# Refining a minibinder against a Flavobacteriaceae esterase

On the surface of this Flavobacteriaceae esterase, a helix rich in charged and polar side chains runs into a strand and a loop, with a second helix close by. A 67-residue minibinder covers this patch. All structures and outcomes described here are computed predictions, plausible but not confirmed by measurement.

Target sequence: MSIKIAYLHGLESNNTGKKNDWLRTVATVYDPLIDYKEENIYTKLKTEIEEFQPELIIGSSMGGYFAYHIAKELNISALLFNPALHSRTFEPDMTGLIHSENDPSIQIIVGENDNVIEPRKTIEIIENKPNIKLTTYDHEHRTPYDVFKKETEKLLN

Starting binder: MKELKITIIKEEDVVRIEFKKGNIIISLFLSEKGYGLQQRPENSKSSKTEQYDSEEAMKELYKKLMQ

Predicted complex (target, then binder):
């Protein structure tokens, strides 16, 4: 039976496109259109993801920030692309966030040339967390389709 | 005899086949690795579109086409 994946887009993005379409060929996907400026958005997404019961949470940029915290709270594996862990142009309503001692498997993919979320600061934040593996690619803030597909496929087996 | 308007979109290594029945859009996504079926309301931004596994997708597609 197909694996369940939740996929959270970034702040200025949406839930359509080639990455979403490809995911539907290899998984059952929950990829909501997210208004990060909505009141109680963290609690809303956490609740919906918990009901969906994914085996993997994928997030890009702002979606990576949410995926990071939700994955820890629900103890679900995560794959994060250029996650906005240390820098955000907008601070969403994180009401309902509970700091957890869970250490799920988390993979972070950063672009060396990302001018939006500085990759060196991301490396610094996670370098002492053994449950987190970081991989660097020669790309910018937007993750190339081929990188997205390759890193996701590594986790589907 | 019924005619069905089908839109076929290819991007990268994925083929998306869409058709509309009433106000519901049905999309089949095909790749080298597998396929999935999605149903969504037309003009919907809904995050609650149900997905099917490959066997269920083919059965649902057949069922929708025969209606």
């Amino acid at each position: 039976m197909s694996i369940k994946i939740a996929y959270l887009h970034g702040l200025e993005s949406n839930n359509t496109g080639k990455k979403n379409d490809w995911l539907r060929t290899v998984a059952t996907v929950y990829d909501p259109l997210i208004d990060y400026k909505e009141e109680n958005i963290y609690t809303k997404l956490k609740t919906e993801i918990e009901e969906f019961q994914p085996e993997l949470i994928i997030g890009s940029s702002m979606g990576g920030y949410f995926a990071y915290h939700i994955a820890k709270e629900l103890n679900i594996s995560a794959l994060l692309f250029n996650p906005a862990l240390h820098s955000r142009t907008f601070e969403p309503d994180m009401t309902g966030l509970i700091h957890s001692e869970n250490d799920p498997s988390i993979q972070i993919i950063v672009g060396e040339n990302d001018n939006v979320i500085e990759p060196r600061k991301t490396i610094e934040i996670i370098e002492n967390k053994p449950n987190i593996k970081l991989t660097t690619y020669d790309h910018e803030h937007r993750t190339p389709y081929d990188v997205f597909k390759k890193e996701t496929e590594k986790l589907l087996n | 005899m019924k005619e069905l308007k089908i839109t076929i979109i290819k991007e990268e290594d994925v083929v998306r086949i869409e058709f509309k029945k009433g106000n519901i859009i049905i999309s089949l996504f095909l790749s080298e690795k597998g396929y999935g079926l999605q149903q969504r309301p037309e003009n919907s931004k809904s995050s609650k579109t149900e997905q099917y596994d490959s066997e269920e997708a083919m059965k649902e597609l057949y069922k929708k086409l025969m209606q």

At the start, binder E12 and D13 form salt bridges with target K18 and K149, respectively. Binder V14, R16 and F29 gather around target D21, while binder S31 and Y35 hydrogen-bond to target T25. Each trial makes changes to the best design so far, called the reference, and is compared with it.

## Trial 1: D13M/Y35L

With D13M/Y35L, the design ranks far lower than the reference. Binder D13 had paired with target K149 and hydrogen-bonded to target Y145, and the backbone of binder Y35 had bonded to that of target T25. The variant cannot be placed reliably. Methionine's lack of charge is a plausible cause, though Y35L may contribute.

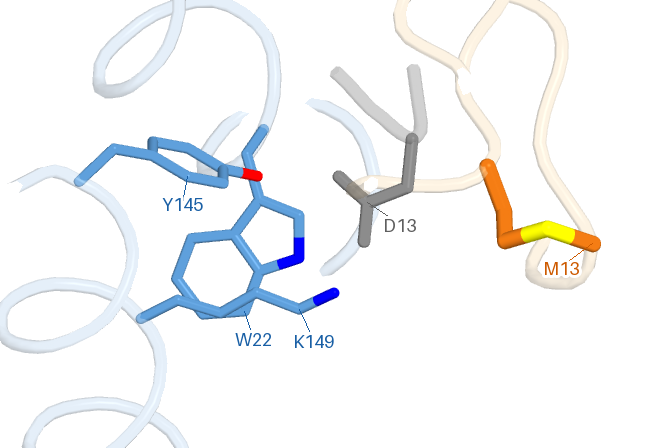
D13M beside target W22, Y145 and K149, with the old side chain in gray, the new one in orange and target residues in blue. Only one of the repeated predictions is pictured each time, with dashes for its possible hydrogen bonds; only those that persist from model to model count as bonds in the text.

## Trial 2: D13N/F29L

D13N/F29L is predicted to destabilize the complex, and no dependable pose emerges. Asparagine keeps roughly the shape of aspartate but cannot form a salt bridge with target K149. Leucine replaces the aromatic ring that lay against target D21 and R24. Either loss could be responsible.

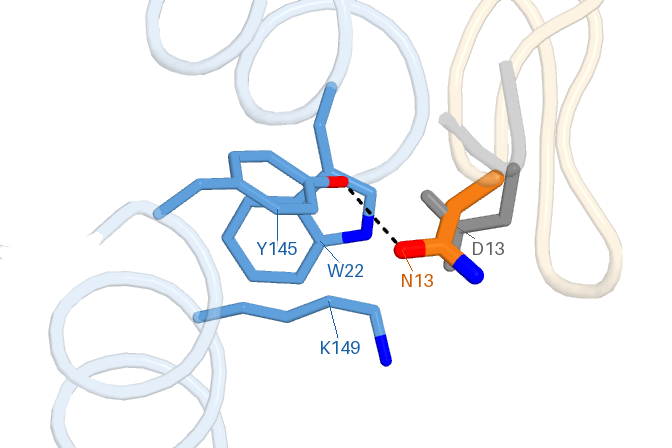
D13N with target W22, Y145 and K149.

## Trial 3: S47G

S47G leaves the ranking about the same and is not kept. Glycine gives up serine's contact with target P32. Elsewhere, binder T49 gains a hydrogen bond to target R24, and binder Q51 trades contact with target V29 for a bond to the target A27 backbone. These gains and losses may offset one another.

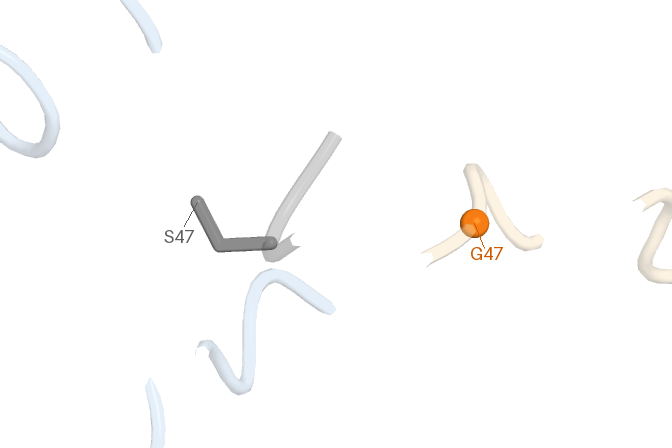
S47G, with the old binder laid onto the new pose and no target residue near enough to draw.

## Trial 4: D13Y/G34P

D13Y/G34P ranks far lower, with no trustworthy placement on the target. Tyrosine puts a bulky neutral ring where aspartate met target K149. Binder G34 only grazed target T25, but proline there removes a backbone NH and may distort the strand. The two effects cannot be separated.

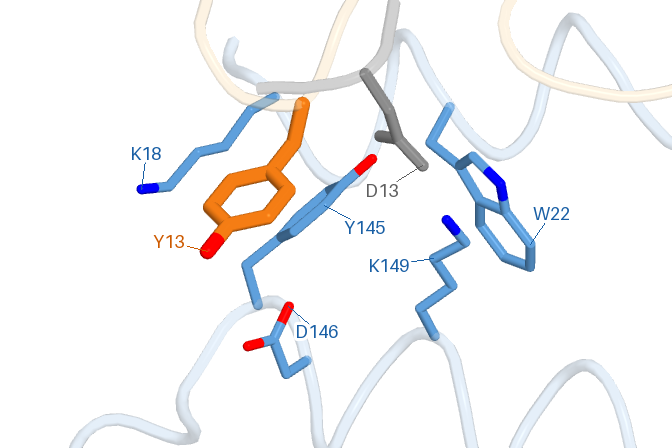
D13Y laid onto the earlier design's pose, among target K18, W22, Y145, D146 and K149.

## Trial 5: T49S

T49S is predicted to stabilize the complex, and this variant becomes the reference. Threonine had no consistent target contact, whereas serine rests against target R24 and forms a backbone-to-backbone hydrogen bond with target V29. Its neighbors engage too: the backbones of binder S46 and S47 bond to target N15 and D31, respectively, and binder K48 meets target Y30. In exchange, binder Q38 leaves target R24 and binder Q51 leaves target V29.

Removing threonine's methyl group probably lets the binder strand settle alongside the target strand. A small side-chain change can thus act through the backbone.

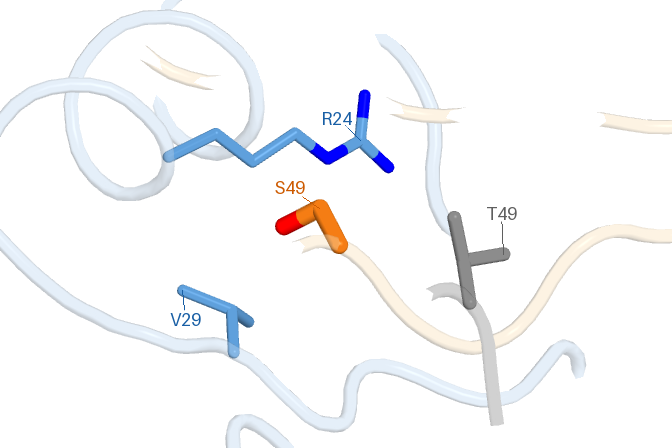
T49S near target R24 and V29, with the old binder laid onto the new pose.

## Trial 6: E12K/G34L

E12K/G34L is predicted to destabilize the complex greatly, leaving its pose uncertain. Binder E12 had touched target Y145 and paired with target K18, so lysine would turn an attraction into a repulsion. Leucine at binder position 34 might also crowd target T25.

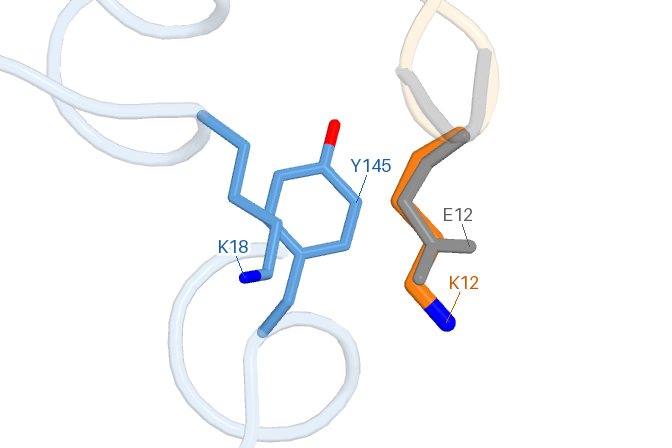
E12K with target K18 and Y145.

## Trial 7: S49D

S49D ranks lower, so serine stays. Aspartate loses both the contact with target R24 and the backbone bond to target V29, and the backbone bonds from binder S46 and S47 also vanish. Binder E11 ends up near the like-charged target D21. An acid might seem a good partner for target R24, but no salt bridge appears. Together with the threonine result, this suggests that the position needs something small.

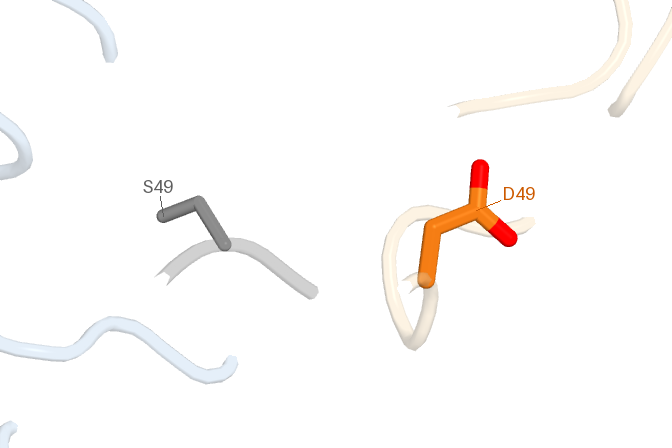
S49D, with the old binder laid onto the new pose and no target residue within drawing range.

## Trial 8: L30I/Q51R

L30I/Q51R ranks far higher, and both changes are carried forward. Isoleucine, like leucine, only brushes target T25. Arginine does what glutamine does in the outgoing reference: it lies against target S2, T25, V26 and A27, hydrogen-bonds to the T25 backbone, and bonds through its own backbone to target T28. Binder Y35 even loses its backbone bond to target T25.

The contacts therefore do not explain the gain. Arginine may suit the partial negative charge at the end of the target helix, and isoleucine may favor the binder's strand shape, but neither change is tested alone.

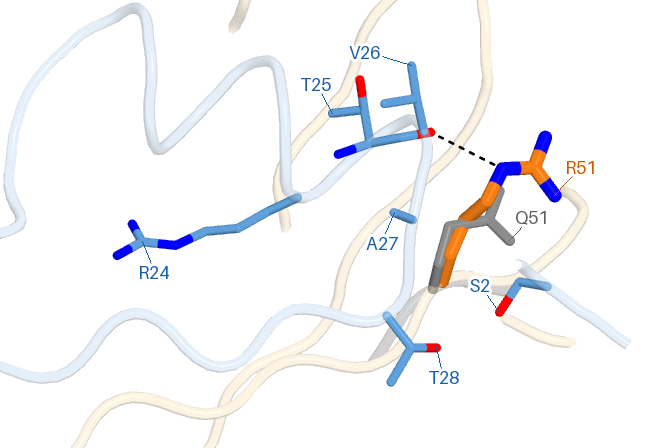
Q51R with target S2, R24, T25, V26, A27 and T28.

## Trial 9: E11D/E12S

The E11D/E12S variant ranks lower than the reference. Both glutamates had touched target K18. The shorter D11 no longer does so consistently, while S12 still touches it but loses the salt bridge and the contact with target Y145. Reach, charge or both probably matter here.

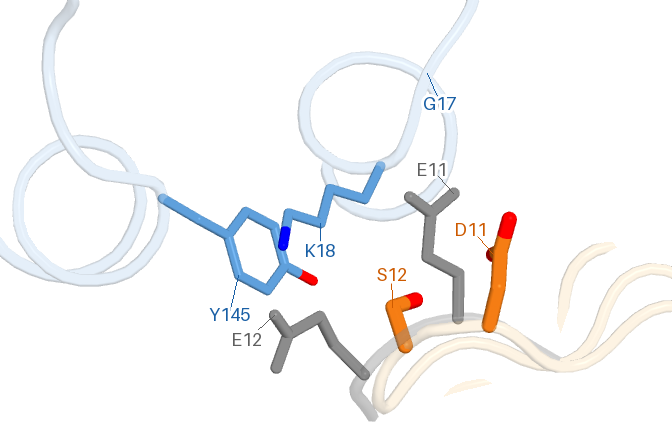
E11D and E12S with target G17, K18 and Y145.

## Trial 10: S46G/E50T

S46G/E50T ranks higher and gives a new reference. The backbone bond from binder S46 to target N15, seen in trial 5, is no longer steady going into this trial, but G46 makes it, perhaps because glycine bends more freely. Binder position 50 only skims target T28 before and after, and binder D13 stops resting against target Y145 while keeping its hydrogen bond. Threonine's preference for strands could also help, so neither change gets sole credit.

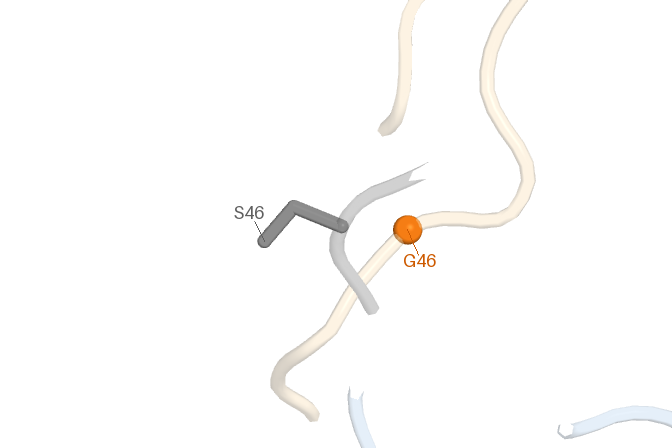
S46G, with the old binder laid onto the new pose and no target residue close enough to show.

## Trial 11: S27A/S47G

S27A/S47G makes no appreciable difference to the ranking, and the reference stands. Binder position 27 has no lasting target contact in either form. G47 loses serine's contacts with target Y30 and P32 but keeps the backbone bond to target D31. Binder K48 leaves target F52, while the binder K45 backbone gains a bond to target N15, possibly compensating.

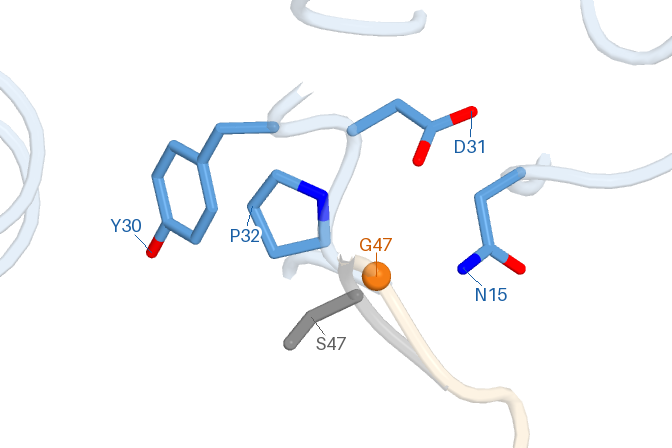
S47G with target N15, Y30, D31 and P32.

## Trial 12: D53T

D53T is predicted to destabilize the complex. Neither residue at this binder loop position holds a target contact, and the only shift is that binder D13 again rests on target Y145. The contacts do not account for the result; aspartate may help shape the binder's own loop.

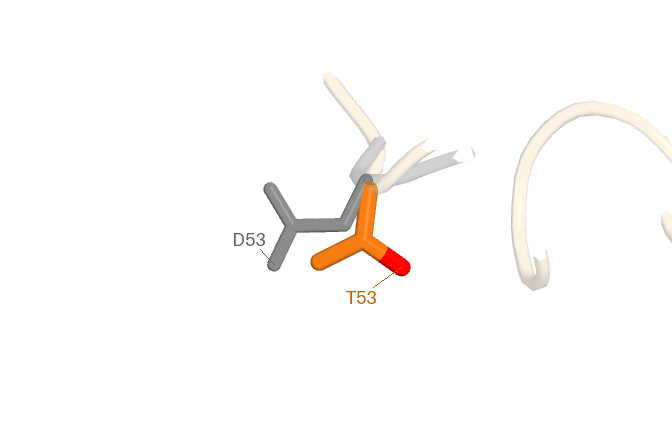
D53T, with no target residue near enough to draw.

## Trial 13: D13R/G36M

With D13R/G36M, the design ranks far lower and has no reliable pose. Arginine brings a positive charge to the site facing target K149, where aspartate had made a salt bridge. Methionine adds bulk where binder G36 lightly touched target R24 and T25. Repulsion and crowding are both plausible causes.

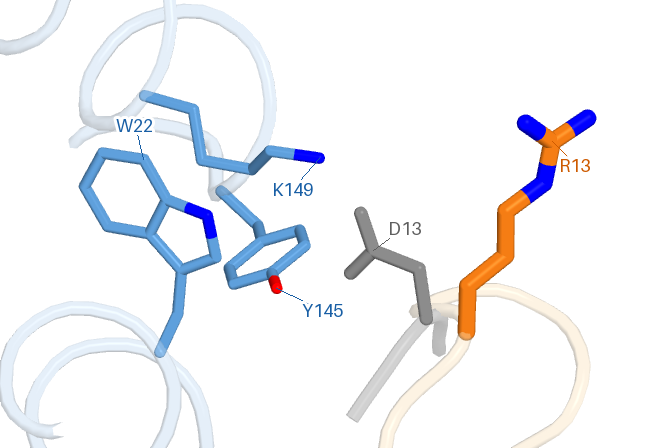
D13R laid onto the earlier design's pose, beside target W22, Y145 and K149.

## Trial 14: T50I/R51P

T50I/R51P is predicted to destabilize the complex severely. I50 loses a marginal contact with target T28. P51 touches target S2, A27 and T28, but the hydrogen bonds to target T25 and T28 are gone. Proline has neither a side-chain donor nor a backbone NH, which makes it a likely cause, although T50I is not ruled out. New packing by binder D13, V14 and R16 does not appear to make up for the loss.

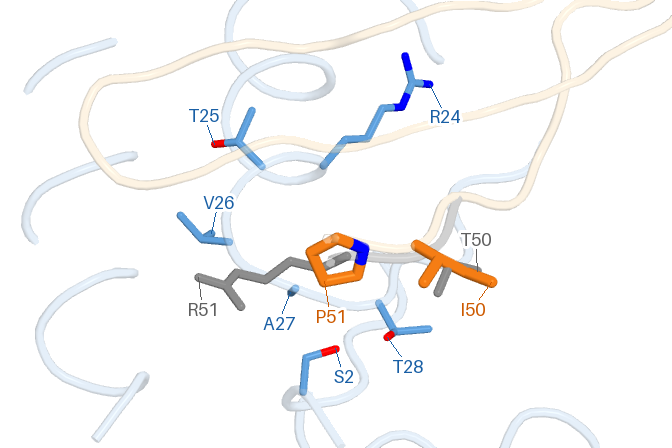
T50I and R51P with target S2 and R24 through T28.

## Trial 15: E11N

E11N ranks about level with the reference and is not adopted. Asparagine lies against target K18 as glutamate did. Elsewhere, binder D13 regains packing with target Y145 and binder K48 leaves target F52. A negative charge seems dispensable at binder position 11.

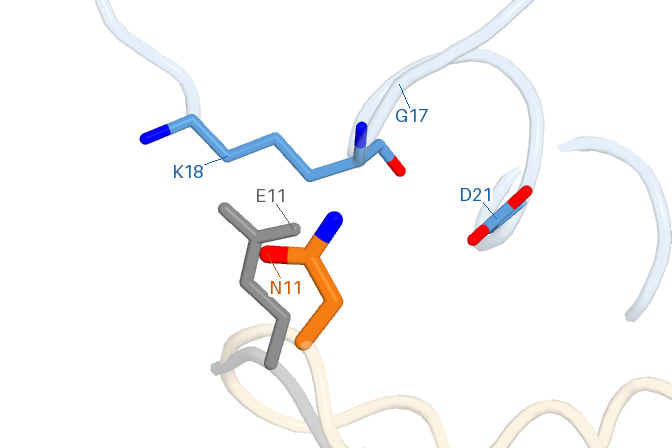
E11N with target G17, K18 and D21.

## Trial 16: S47G/K64R

The ranking barely moves with S47G/K64R, and neither change is kept. Binder position 64, in the helix, has no steady partner on the target either way. G47 again gives up target Y30 and P32 while retaining its backbone bond to target D31. The bond to target N15 passes from binder G46 to K45.

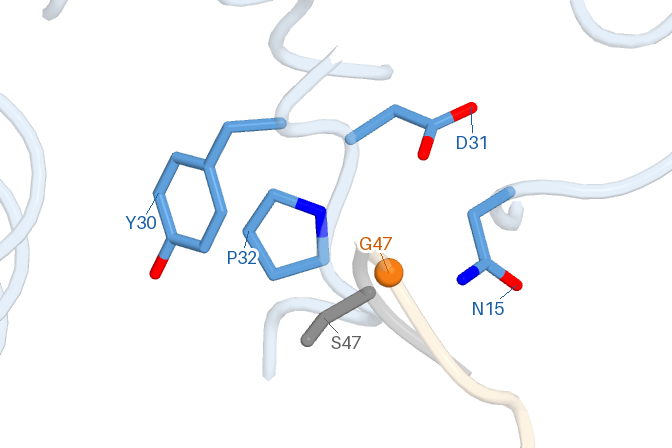
S47G beside target N15, Y30, D31 and P32.

## Trial 17: K48V/T50N

K48V/T50N has little effect on predicted stability, so the reference remains. Binder K48 had reached target F52, whereas the shorter valine only grazes target V29 and Y30. Asparagine, like threonine, scarcely meets target T28. Neither original side chain appears essential.

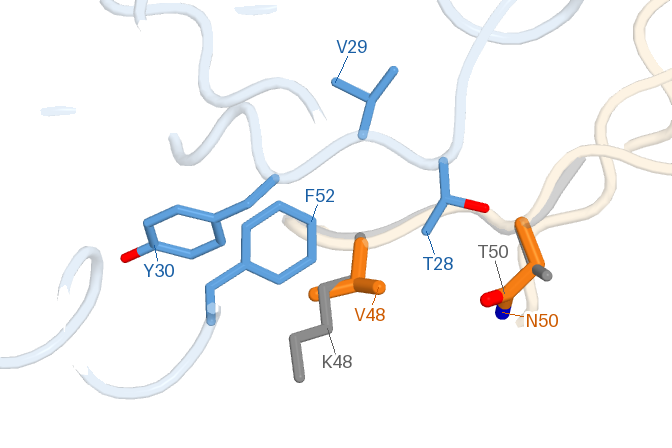
K48V and T50N with target T28, V29, Y30 and F52.

## Trial 18: S47G

On its own, S47G again ranks about the same and is set aside. The contacts with target Y30 and P32 go, as does that of binder K48 with target F52. The backbone bond to target D31 persists, and binder K45 takes over the bond to target N15. This isolated change suggests that position 47 contributes mainly through its backbone.

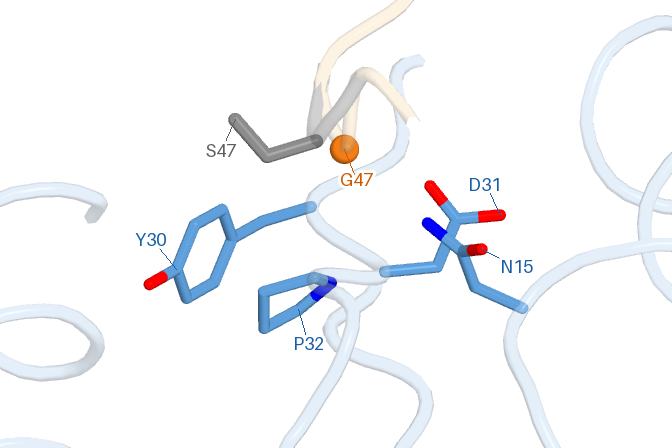
S47G near target N15, Y30, D31 and P32.

## Trial 19: F29W/I30L

F29W/I30L ranks lower. Tryptophan keeps phenylalanine's contacts with target D21 and R24 and adds a hydrogen bond to D21, while leucine brushes target T25 as isoleucine did. These contacts do not explain the drop. The larger ring may fit less well, or undoing L30I may affect the binder's fold. An added hydrogen bond does not guarantee a higher rank.

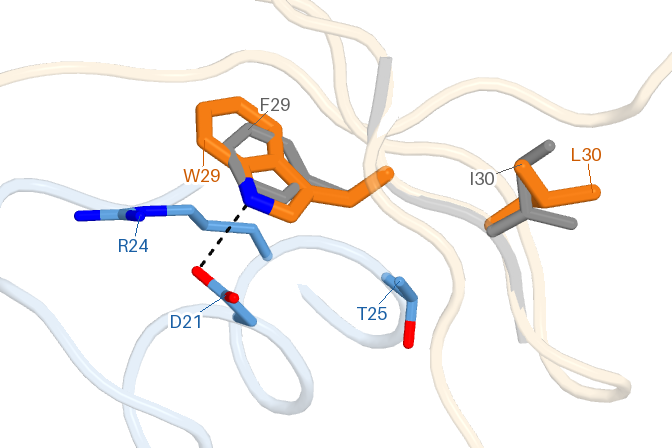
F29W and I30L with target D21, R24 and T25.

## The resulting design

The best design is the reference from trial 10. It carries L30I/S46G/T49S/E50T/Q51R, ranks far higher than the start, and has a confidently predicted interface.

Final binder: MKELKITIIKEEDVVRIEFKKGNIIISLFISEKGYGLQQRPENSKGSKSTRYDSEEAMKELYKKLMQ

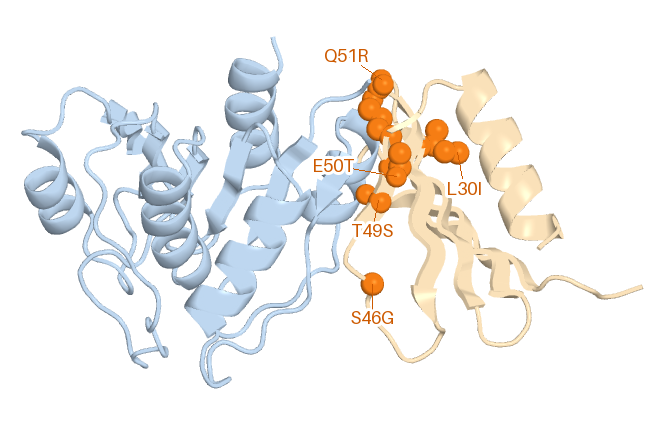
The whole final complex, with the target in pale blue, the binder in pale orange and side chains that differ from the start as orange spheres.

## What this target wants from a binder

The predictions favor acidic side chains at binder positions 12 and 13, facing target K18, Y145 and K149. Every variant that replaces either ranks lower, though each also carries a second change. Along the central target helix, the best design retains a compact hydrophobic V14, a positive R16 opposite target D21, an aromatic F29, and the S31 hydroxyl bonded to target T25.

Along the target strand and nearby loops, the predictions favor backbone hydrogen bonding. A small serine at binder position 49 is the best-isolated preference, outranking both threonine and aspartate. Position 51 appears to need a backbone NH and a long side chain that donates a hydrogen bond. R51 is favored together with I30, and flexible G46 together with T50. Binder positions 11, 27, 47, 48, 50 and 64 tolerate some variation.

The models argue against positive charges facing the target lysines, proline in the binder's contacting strands, and bulky replacements for binder G34 and G36, although each of these warnings rests on paired changes.